# Nanobody substitutions against a YCII-related domain protein

The target is a YCII-related domain-containing protein from Actinomycetes.

Target sequence: MEFALLVFGQETDWDRMTPQEREERFTANRAYGRAMTEAGVRIVYGARLARPACAEHEERAGEGVREVGGLWIIDVPSEEEALSWARAMPLSDSGRVEVRRCDGPPRDRESARPPA

Starting nanobody (the binder), numbered sequentially along its chain: EVQLVESGGGLVQPGGSLRLSCAASGRFFRLYSMAWFRQAPGQEREFVAGISGIGGKTLYADSVRGRFTNSRDNSKNTLYLQMNSLRAEDTAVYYCAAVNRGGLKIPTGPSDFAYWGQGTLVTVSS

Modelled complex:
Amino acid sequence: MEFALLVFGQETDWDRMTPQEREERFTANRAYGRAMTEAGVRIVYGARLARPACAEHEERAGEGVREVGGLWIIDVPSEEEALSWARAMPLSDSGRVEVRRCDGPPRDRESARPPA
Amino acid sequence: EVQLVESGGGLVQPGGSLRLSCAASGRFFRLYSMAWFRQAPGQEREFVAGISGIGGKTLYADSVRGRFTNSRDNSKNTLYLQMNSLRAEDTAVYYCAAVNRGGLKIPTGPSDFAYWGQGTLVTVSS
């Protein structure tokens, strides 16, 4: 089953980081991905997400809404497995992760089949 | 779930060396920060040395810096504490501890750690 691990954190934390702190975050993300691969988890996709482009909605300054800043899509046997990986994710103090089952056709990859 | 078992404690003379091992179980060993704590009679557990799950960062209490080396072997799921230049004040029960979630920092408070071993006694005496 494919699950999205949606990574949330305030982007102002990233903007305030030193180059060393940013490198530590990248190193942590790579180590997390390696741990999943070594445990037999197939990583369908992973990326850090930039701030939203010019959206149809005005930015809602002062609402305190956190935006998604990162994404993993992983193939694991169950939601329990996905939650276990989410708990183990190396996050900053302000970071959190949300687990969502992918509820649609698989993305088109070399091994993926189109919906019938 | 992590289970931790310490070994390697014993009696050693001042100035001697000892290496502690902590065998860990669990599939998230390489992602969790781990630490050694120690407790002398009548005292609270005190942080000795920590190591991050990711990046291999280390942190030492001032009292042991330069004498103790904390390391981990992810292929054997084992945490090590090499103790050199031992002193009588290093006499304590040494505990291995692990957090139960991912993180970028090495915590130093006992309340931040979810998993604990049973301890191994180190005695430094003439």

All structures and binding outcomes here are computed predictions, not measurements.

## CDR1 and the middle of CDR3

Are R27E and G102K together expected to increase the starting binder's affinity?

Result: No; a large decrease is expected. Originally, binder Arg27 forms a salt bridge with target Glu81, and binder Gly102 makes a backbone hydrogen bond with target Arg87. The variant has no reliable pose. Charge repulsion at 27 and crowding at 102 are both plausible, and the starting design remains the current lead.

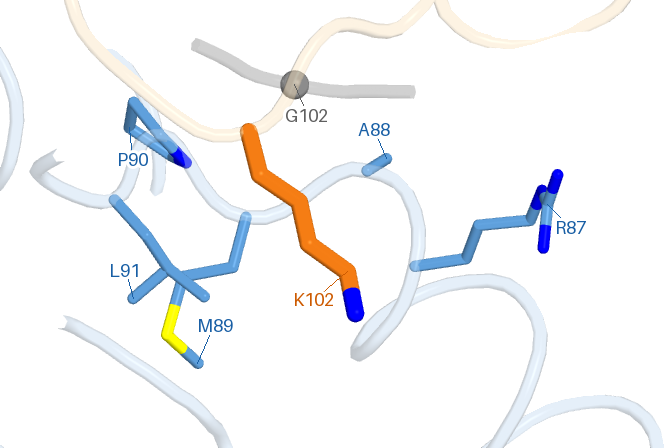
G102K laid onto the earlier pose near target Arg87 and Pro90, with the old side chain gray, the new one orange and target residues blue. Throughout, dashed lines are the polar contacts of just the one model drawn; a bond that most other predictions lack is treated as absent in the text.

Does G103R give better predicted affinity than the current lead has?

Result: Yes, better affinity, and G103R is carried forward. Binder Gly103 only grazes target Met89, Pro90 and Leu91. Arginine also brushes target Asp93, whose salt bridge with binder Lys105 disappears. A positive charge may suit this acidic neighbor, but such light contacts do not fully explain the gain.

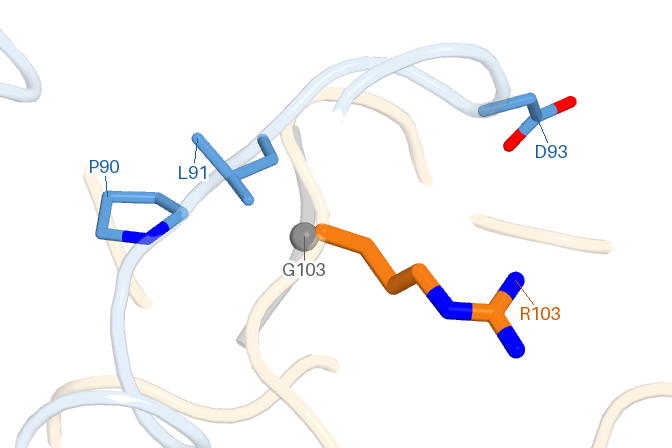
G103R beside target Pro90, Leu91 and Asp93.

Do R103I and L104V do anything to predicted binding?

Result: Yes, they weaken it, so neither is kept. Binder Ile103 no longer reaches target Asp93, which pairs with binder Lys105 again. Binder Leu104 rests against target Arg25, Pro90, Leu91 and Ser92; the shorter valine loses Ser92 but retains the backbone hydrogen bond to Leu91. Either the missing charge or the reduced reach could matter.

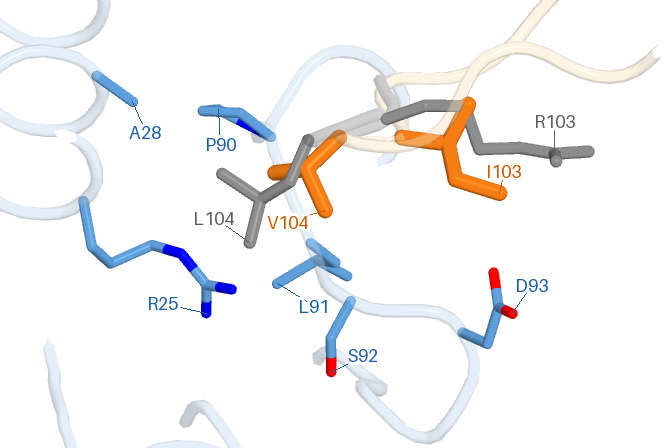
R103I and L104V near target Arg25, Pro90, Leu91, Ser92 and Asp93.

## Where CDR2 and CDR3 meet the target

Judge the G55L and N100L variant: does predicted binding drop?

Result: No, it climbs, and both substitutions join the current lead. Binder Gly55 has no stable contact, whereas leucine lies against target Ala28 and Pro90. Binder position 100 trades a backbone hydrogen bond to target Arg87 for packing against Ser84, Arg87 and Ala88. The pose shifts: binder Arg27 gains a salt bridge to target Glu80, while binder Phe28 leaves target Trp85 and Ala88 for Glu81. Covering more nonpolar surface probably helps, though neither leucine can be credited alone.

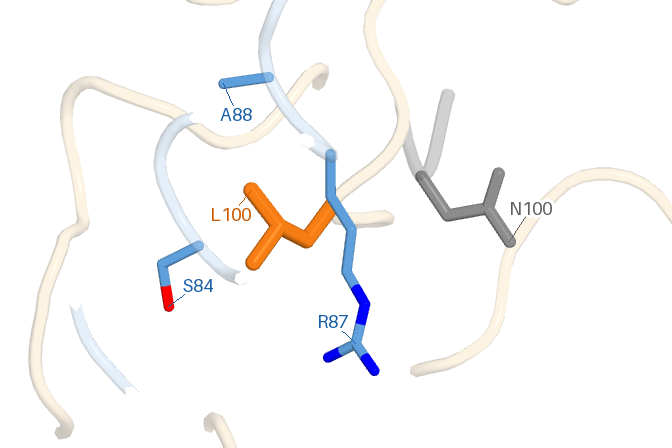
N100L beside target Ser84, Arg87 and Ala88.

Are L31V, I54M and L104M expected to increase affinity?

Result: No; a large decrease is expected, and the current lead stays. Binder position 31 loses target Ser84 and Trp85, retaining Ala88, and position 54 loses target Ala35. Binder Met104 keeps its backbone bond to target Leu91 but none of leucine's packing. All three remain hydrophobic, which suggests that shape matters too.

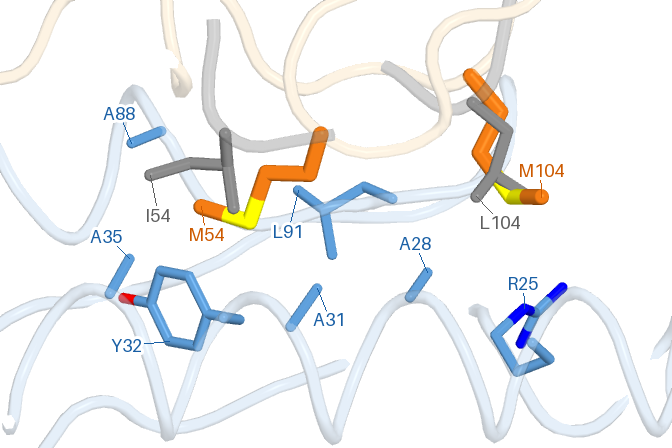
L104M and I54M near target Arg25, Ala31, Tyr32, Ala35 and Leu91.

Does L104N give better predicted affinity than the current lead has?

Result: No, poorer affinity, so leucine stays. Binder Asn104 still touches and hydrogen-bonds to target Leu91, but gives up Arg25, Pro90 and Ser92. The salt bridge from binder Arg27 to target Glu80 also goes. Asparagine is close to leucine in size, so its polar amide seems a poor match for this patch.

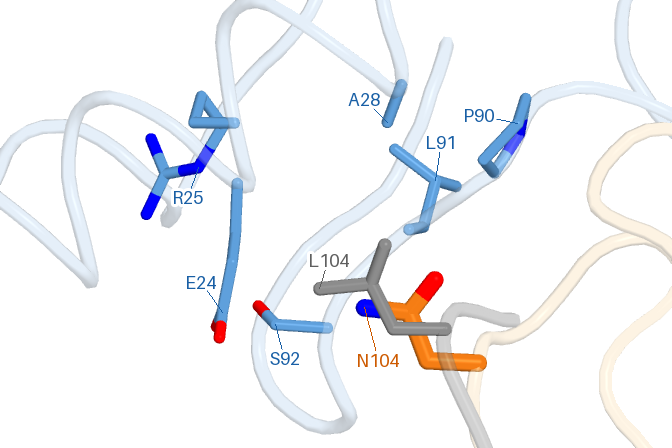
L104N beside target Arg25, Pro90, Leu91 and Ser92.

Does G102T do anything to predicted binding?

Result: Yes, it weakens it greatly, and glycine stays. Binder Thr102 preserves the backbone bond to target Arg87, adds another to Leu91 and touches Pro90. Farther away, however, binder Arg27, Leu31 and Ile54 lose target Glu80, Ser84 and Ala35, respectively. A side chain here may reseat the whole binder at a cost that outweighs the local gains.

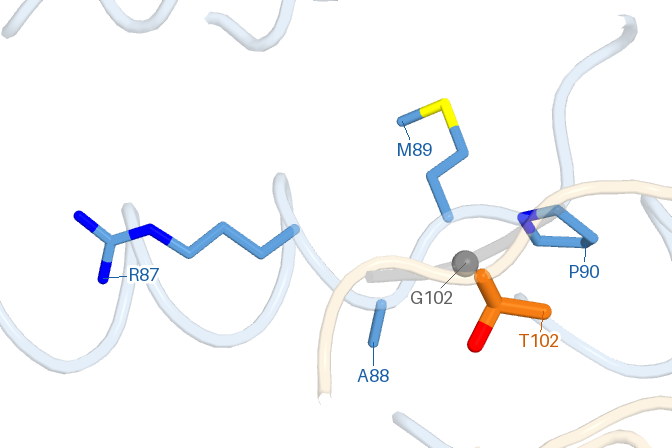
G102T beside target Arg87, Ala88, Met89 and Pro90.

Judge the R30N and R103L variant: does predicted binding drop?

Result: Yes, it drops, and both arginines stay. Binder Arg30 lies against target Ala35 and pairs with Glu38, while asparagine holds no lasting contact. Binder Arg103, which in the current lead touches target Leu91 and hydrogen-bonds to the Gly95 backbone, becomes a leucine that merely skims that loop. The salt bridge from binder Lys57 to target Glu24 also breaks. Losing positive charge probably hurts on this acidic surface.

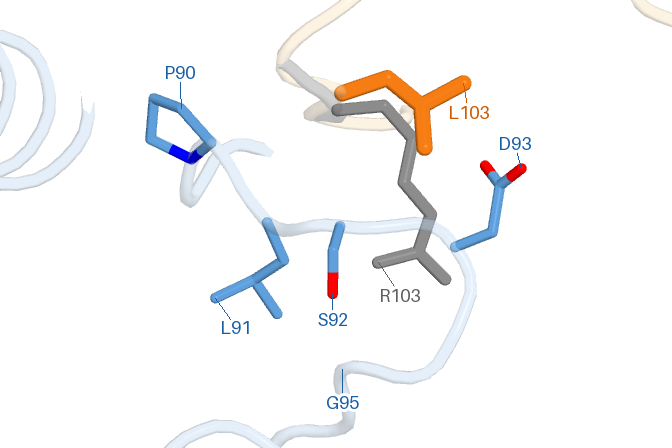
R103L near target Leu91, Asp93 and Gly95.

Are R30F, L55N and L104W expected to increase affinity?

Result: No; a large decrease is expected, and none is kept. The variant has no dependable pose, so any explanation is tentative. Binder Phe30 cannot form a salt bridge with target Glu38, Asn55 brings a polar group to target Ala28 and Pro90, and Trp104 may be too bulky for leucine's site.

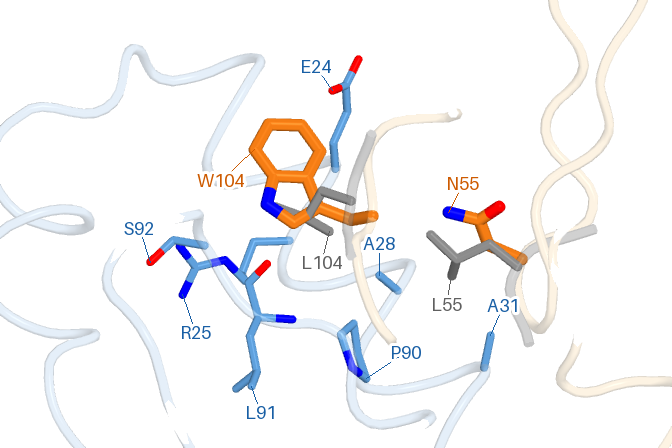
L104W and L55N near target Arg25, Ala28, Pro90 and Leu91.

Do G102M and R103G give better predicted affinity than the current lead has?

Result: No, far poorer affinity, and the current lead stands. No convincing complex emerges. Methionine may crowd the binder's backbone contact with target Arg87, while glycine at 103 removes the side chain that reaches target Leu91 and Gly95.

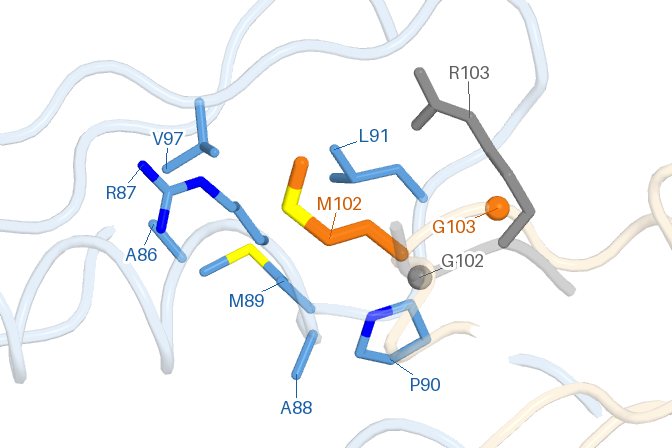
G102M and R103G near target Arg87, Met89, Pro90 and Leu91.

## Around the CDR contact sites

Do S33D, S52Q and I106V do anything to predicted binding?

Result: Yes, they strengthen it, and all three are carried forward. None of these binder positions holds a steady target contact before or after. Elsewhere, binder Phe28 gains target Glu80, binder Ile54 gains target Pro90, and binder Arg103 exchanges target Leu91 and Gly95 for a salt bridge with Asp93. An indirect effect on loop shape is possible, but the contacts do not reveal which substitution matters.

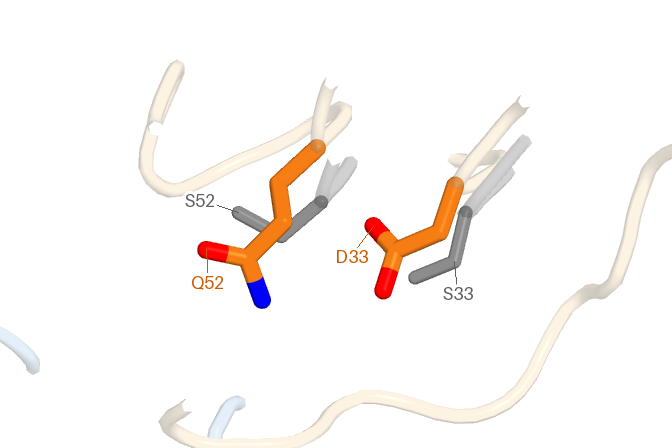
S33D and S52Q, with no target residue close enough to draw.

Judge the R27Y variant: does predicted binding drop?

Result: Yes, it drops sharply, so arginine stays. Binder Arg27 bridges target Glu80 and Glu81, whereas tyrosine settles against Ala39 and Trp85. Neighboring binder Phe28 also loses both glutamates. The new aromatic packing apparently cannot replace the charge pairing.

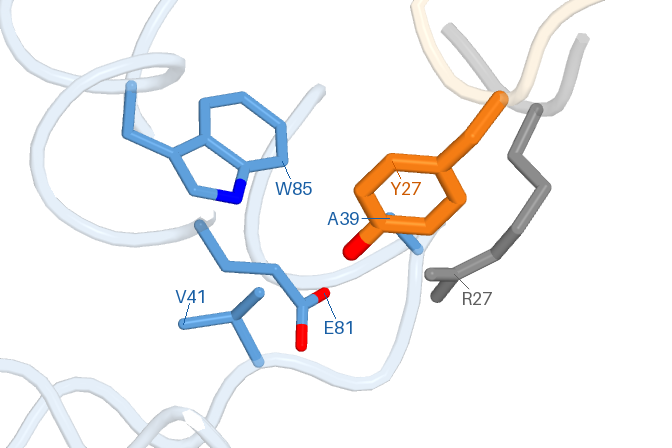
R27Y near target Ala39, Glu81 and Trp85, with the old binder laid onto the new pose.

## Along CDR3 and back to CDR1

Is R101G expected to increase affinity?

Result: No; a large decrease is expected, and Arg101 is retained. This binder residue makes only glancing contact with target Arg87, yet the glycine variant has no reliable pose. The contacts do not explain this; glycine may leave CDR3 too flexible.

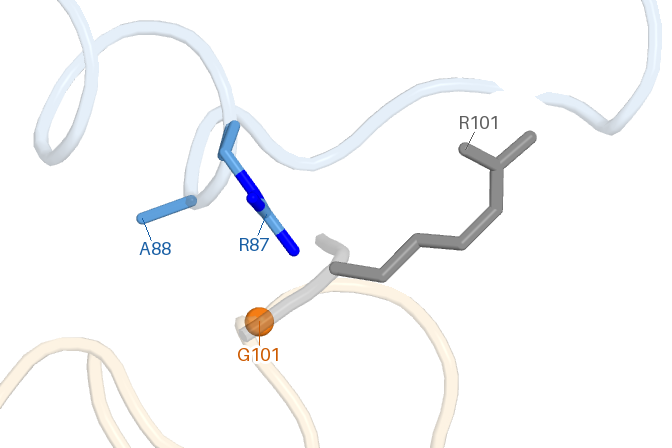
R101G laid onto the earlier pose near target Arg87 and Ala88.

Do F28T, L100D and G102F give better predicted affinity than the current lead has?

Result: No, far poorer affinity, and none is adopted. The variant's placement is uncertain. Binder Thr28 offers less surface than phenylalanine to target Glu80, Glu81 and Ser84. Binder Asp100 puts a charge where leucine covers target Ser84, Arg87 and Ala88, and Phe102 adds bulk at the backbone bond to Arg87. Any of these could contribute.

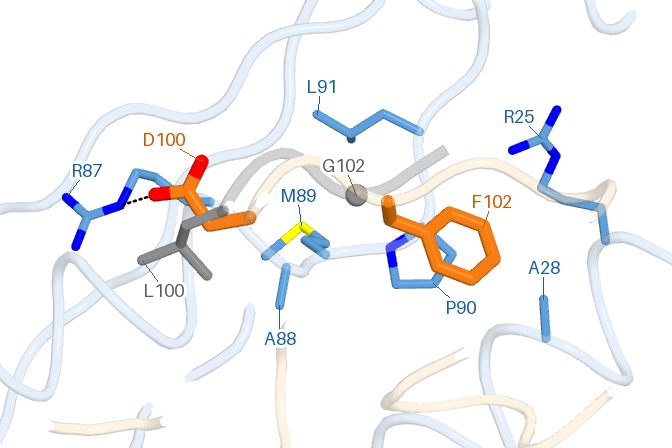
G102F and L100D near target Arg87, Ala88, Met89 and Pro90.

Do L100F and L104I do anything to predicted binding?

Result: Yes, they weaken it, so both leucines stay. Binder Phe100 keeps leucine's partners and adds a backbone hydrogen bond to target Arg87. Binder Ile104 swaps target Ser92 for Glu24 and makes a backbone bond to Leu91. Meanwhile, binder Phe28, Arg30 and Leu31 lose packing against target Glu80, Ala35 and Ser84, respectively, suggesting that the new shapes in CDR3 unsettle CDR1.

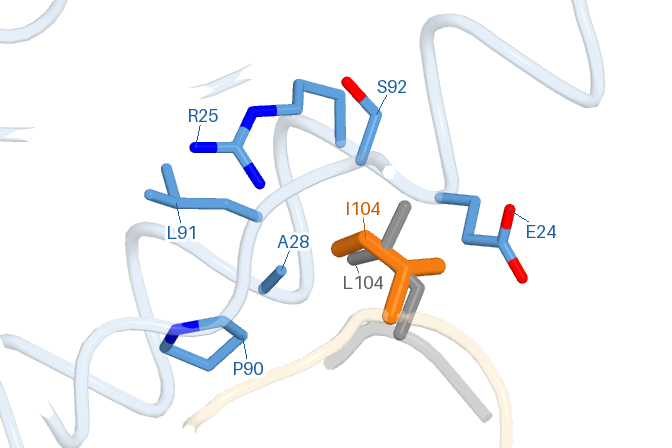
L104I beside target Glu24, Arg25, Pro90, Leu91 and Ser92.

## What the target wants from a binder

The best design carries S33D, S52Q, G55L, N100L, G103R and I106V. It has a confidently modelled interface and is predicted to bind far better than the starting nanobody.

Final sequence: EVQLVESGGGLVQPGGSLRLSCAASGRFFRLYDMAWFRQAPGQEREFVAGIQGILGKTLYADSVRGRFTNSRDNSKNTLYLQMNSLRAEDTAVYYCAAVLRGRLKVPTGPSDFAYWGQGTLVTVSS

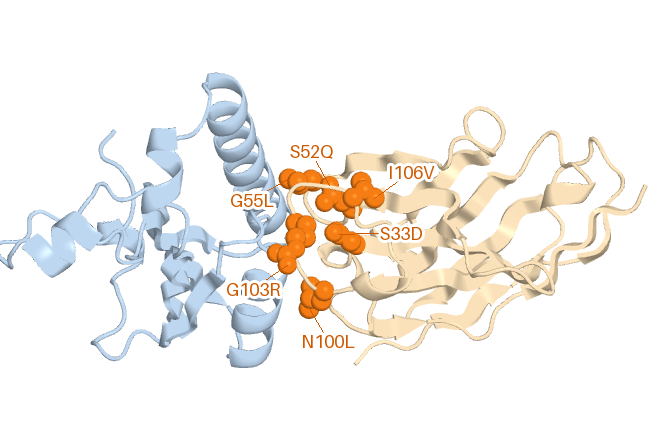
The final complex, with the target pale blue, the binder pale orange and side chains that differ from the start as orange spheres.

The predictions favor positive binder side chains facing the target's acids: Arg27 with Glu80 and Glu81, Arg30 with Glu38, Lys57 with Glu24, and Arg103 with Asp93. Single substitutions support this at 27 and 103.

They also favor well-fitted hydrophobic side chains. Binder Phe28, Leu31 and Leu100 cover the target helix from Glu80 to Ala88. Binder Ile54 and Leu55 meet target Pro90 and the helix bearing Ala28, Tyr32 and Ala35, while binder Leu104 sits against target Arg25 and Pro90 through Ser92.

In CDR3, the predictions favor keeping Arg101, despite its slight contact, and Gly102, whose backbone bonds to target Arg87. They disfavor removing the arginines, adding a side chain at 102 or replacing Leu104, although most replacements at those last two positions come with other substitutions. Extra local contacts are best treated with caution when they cost the binder its hold elsewhere.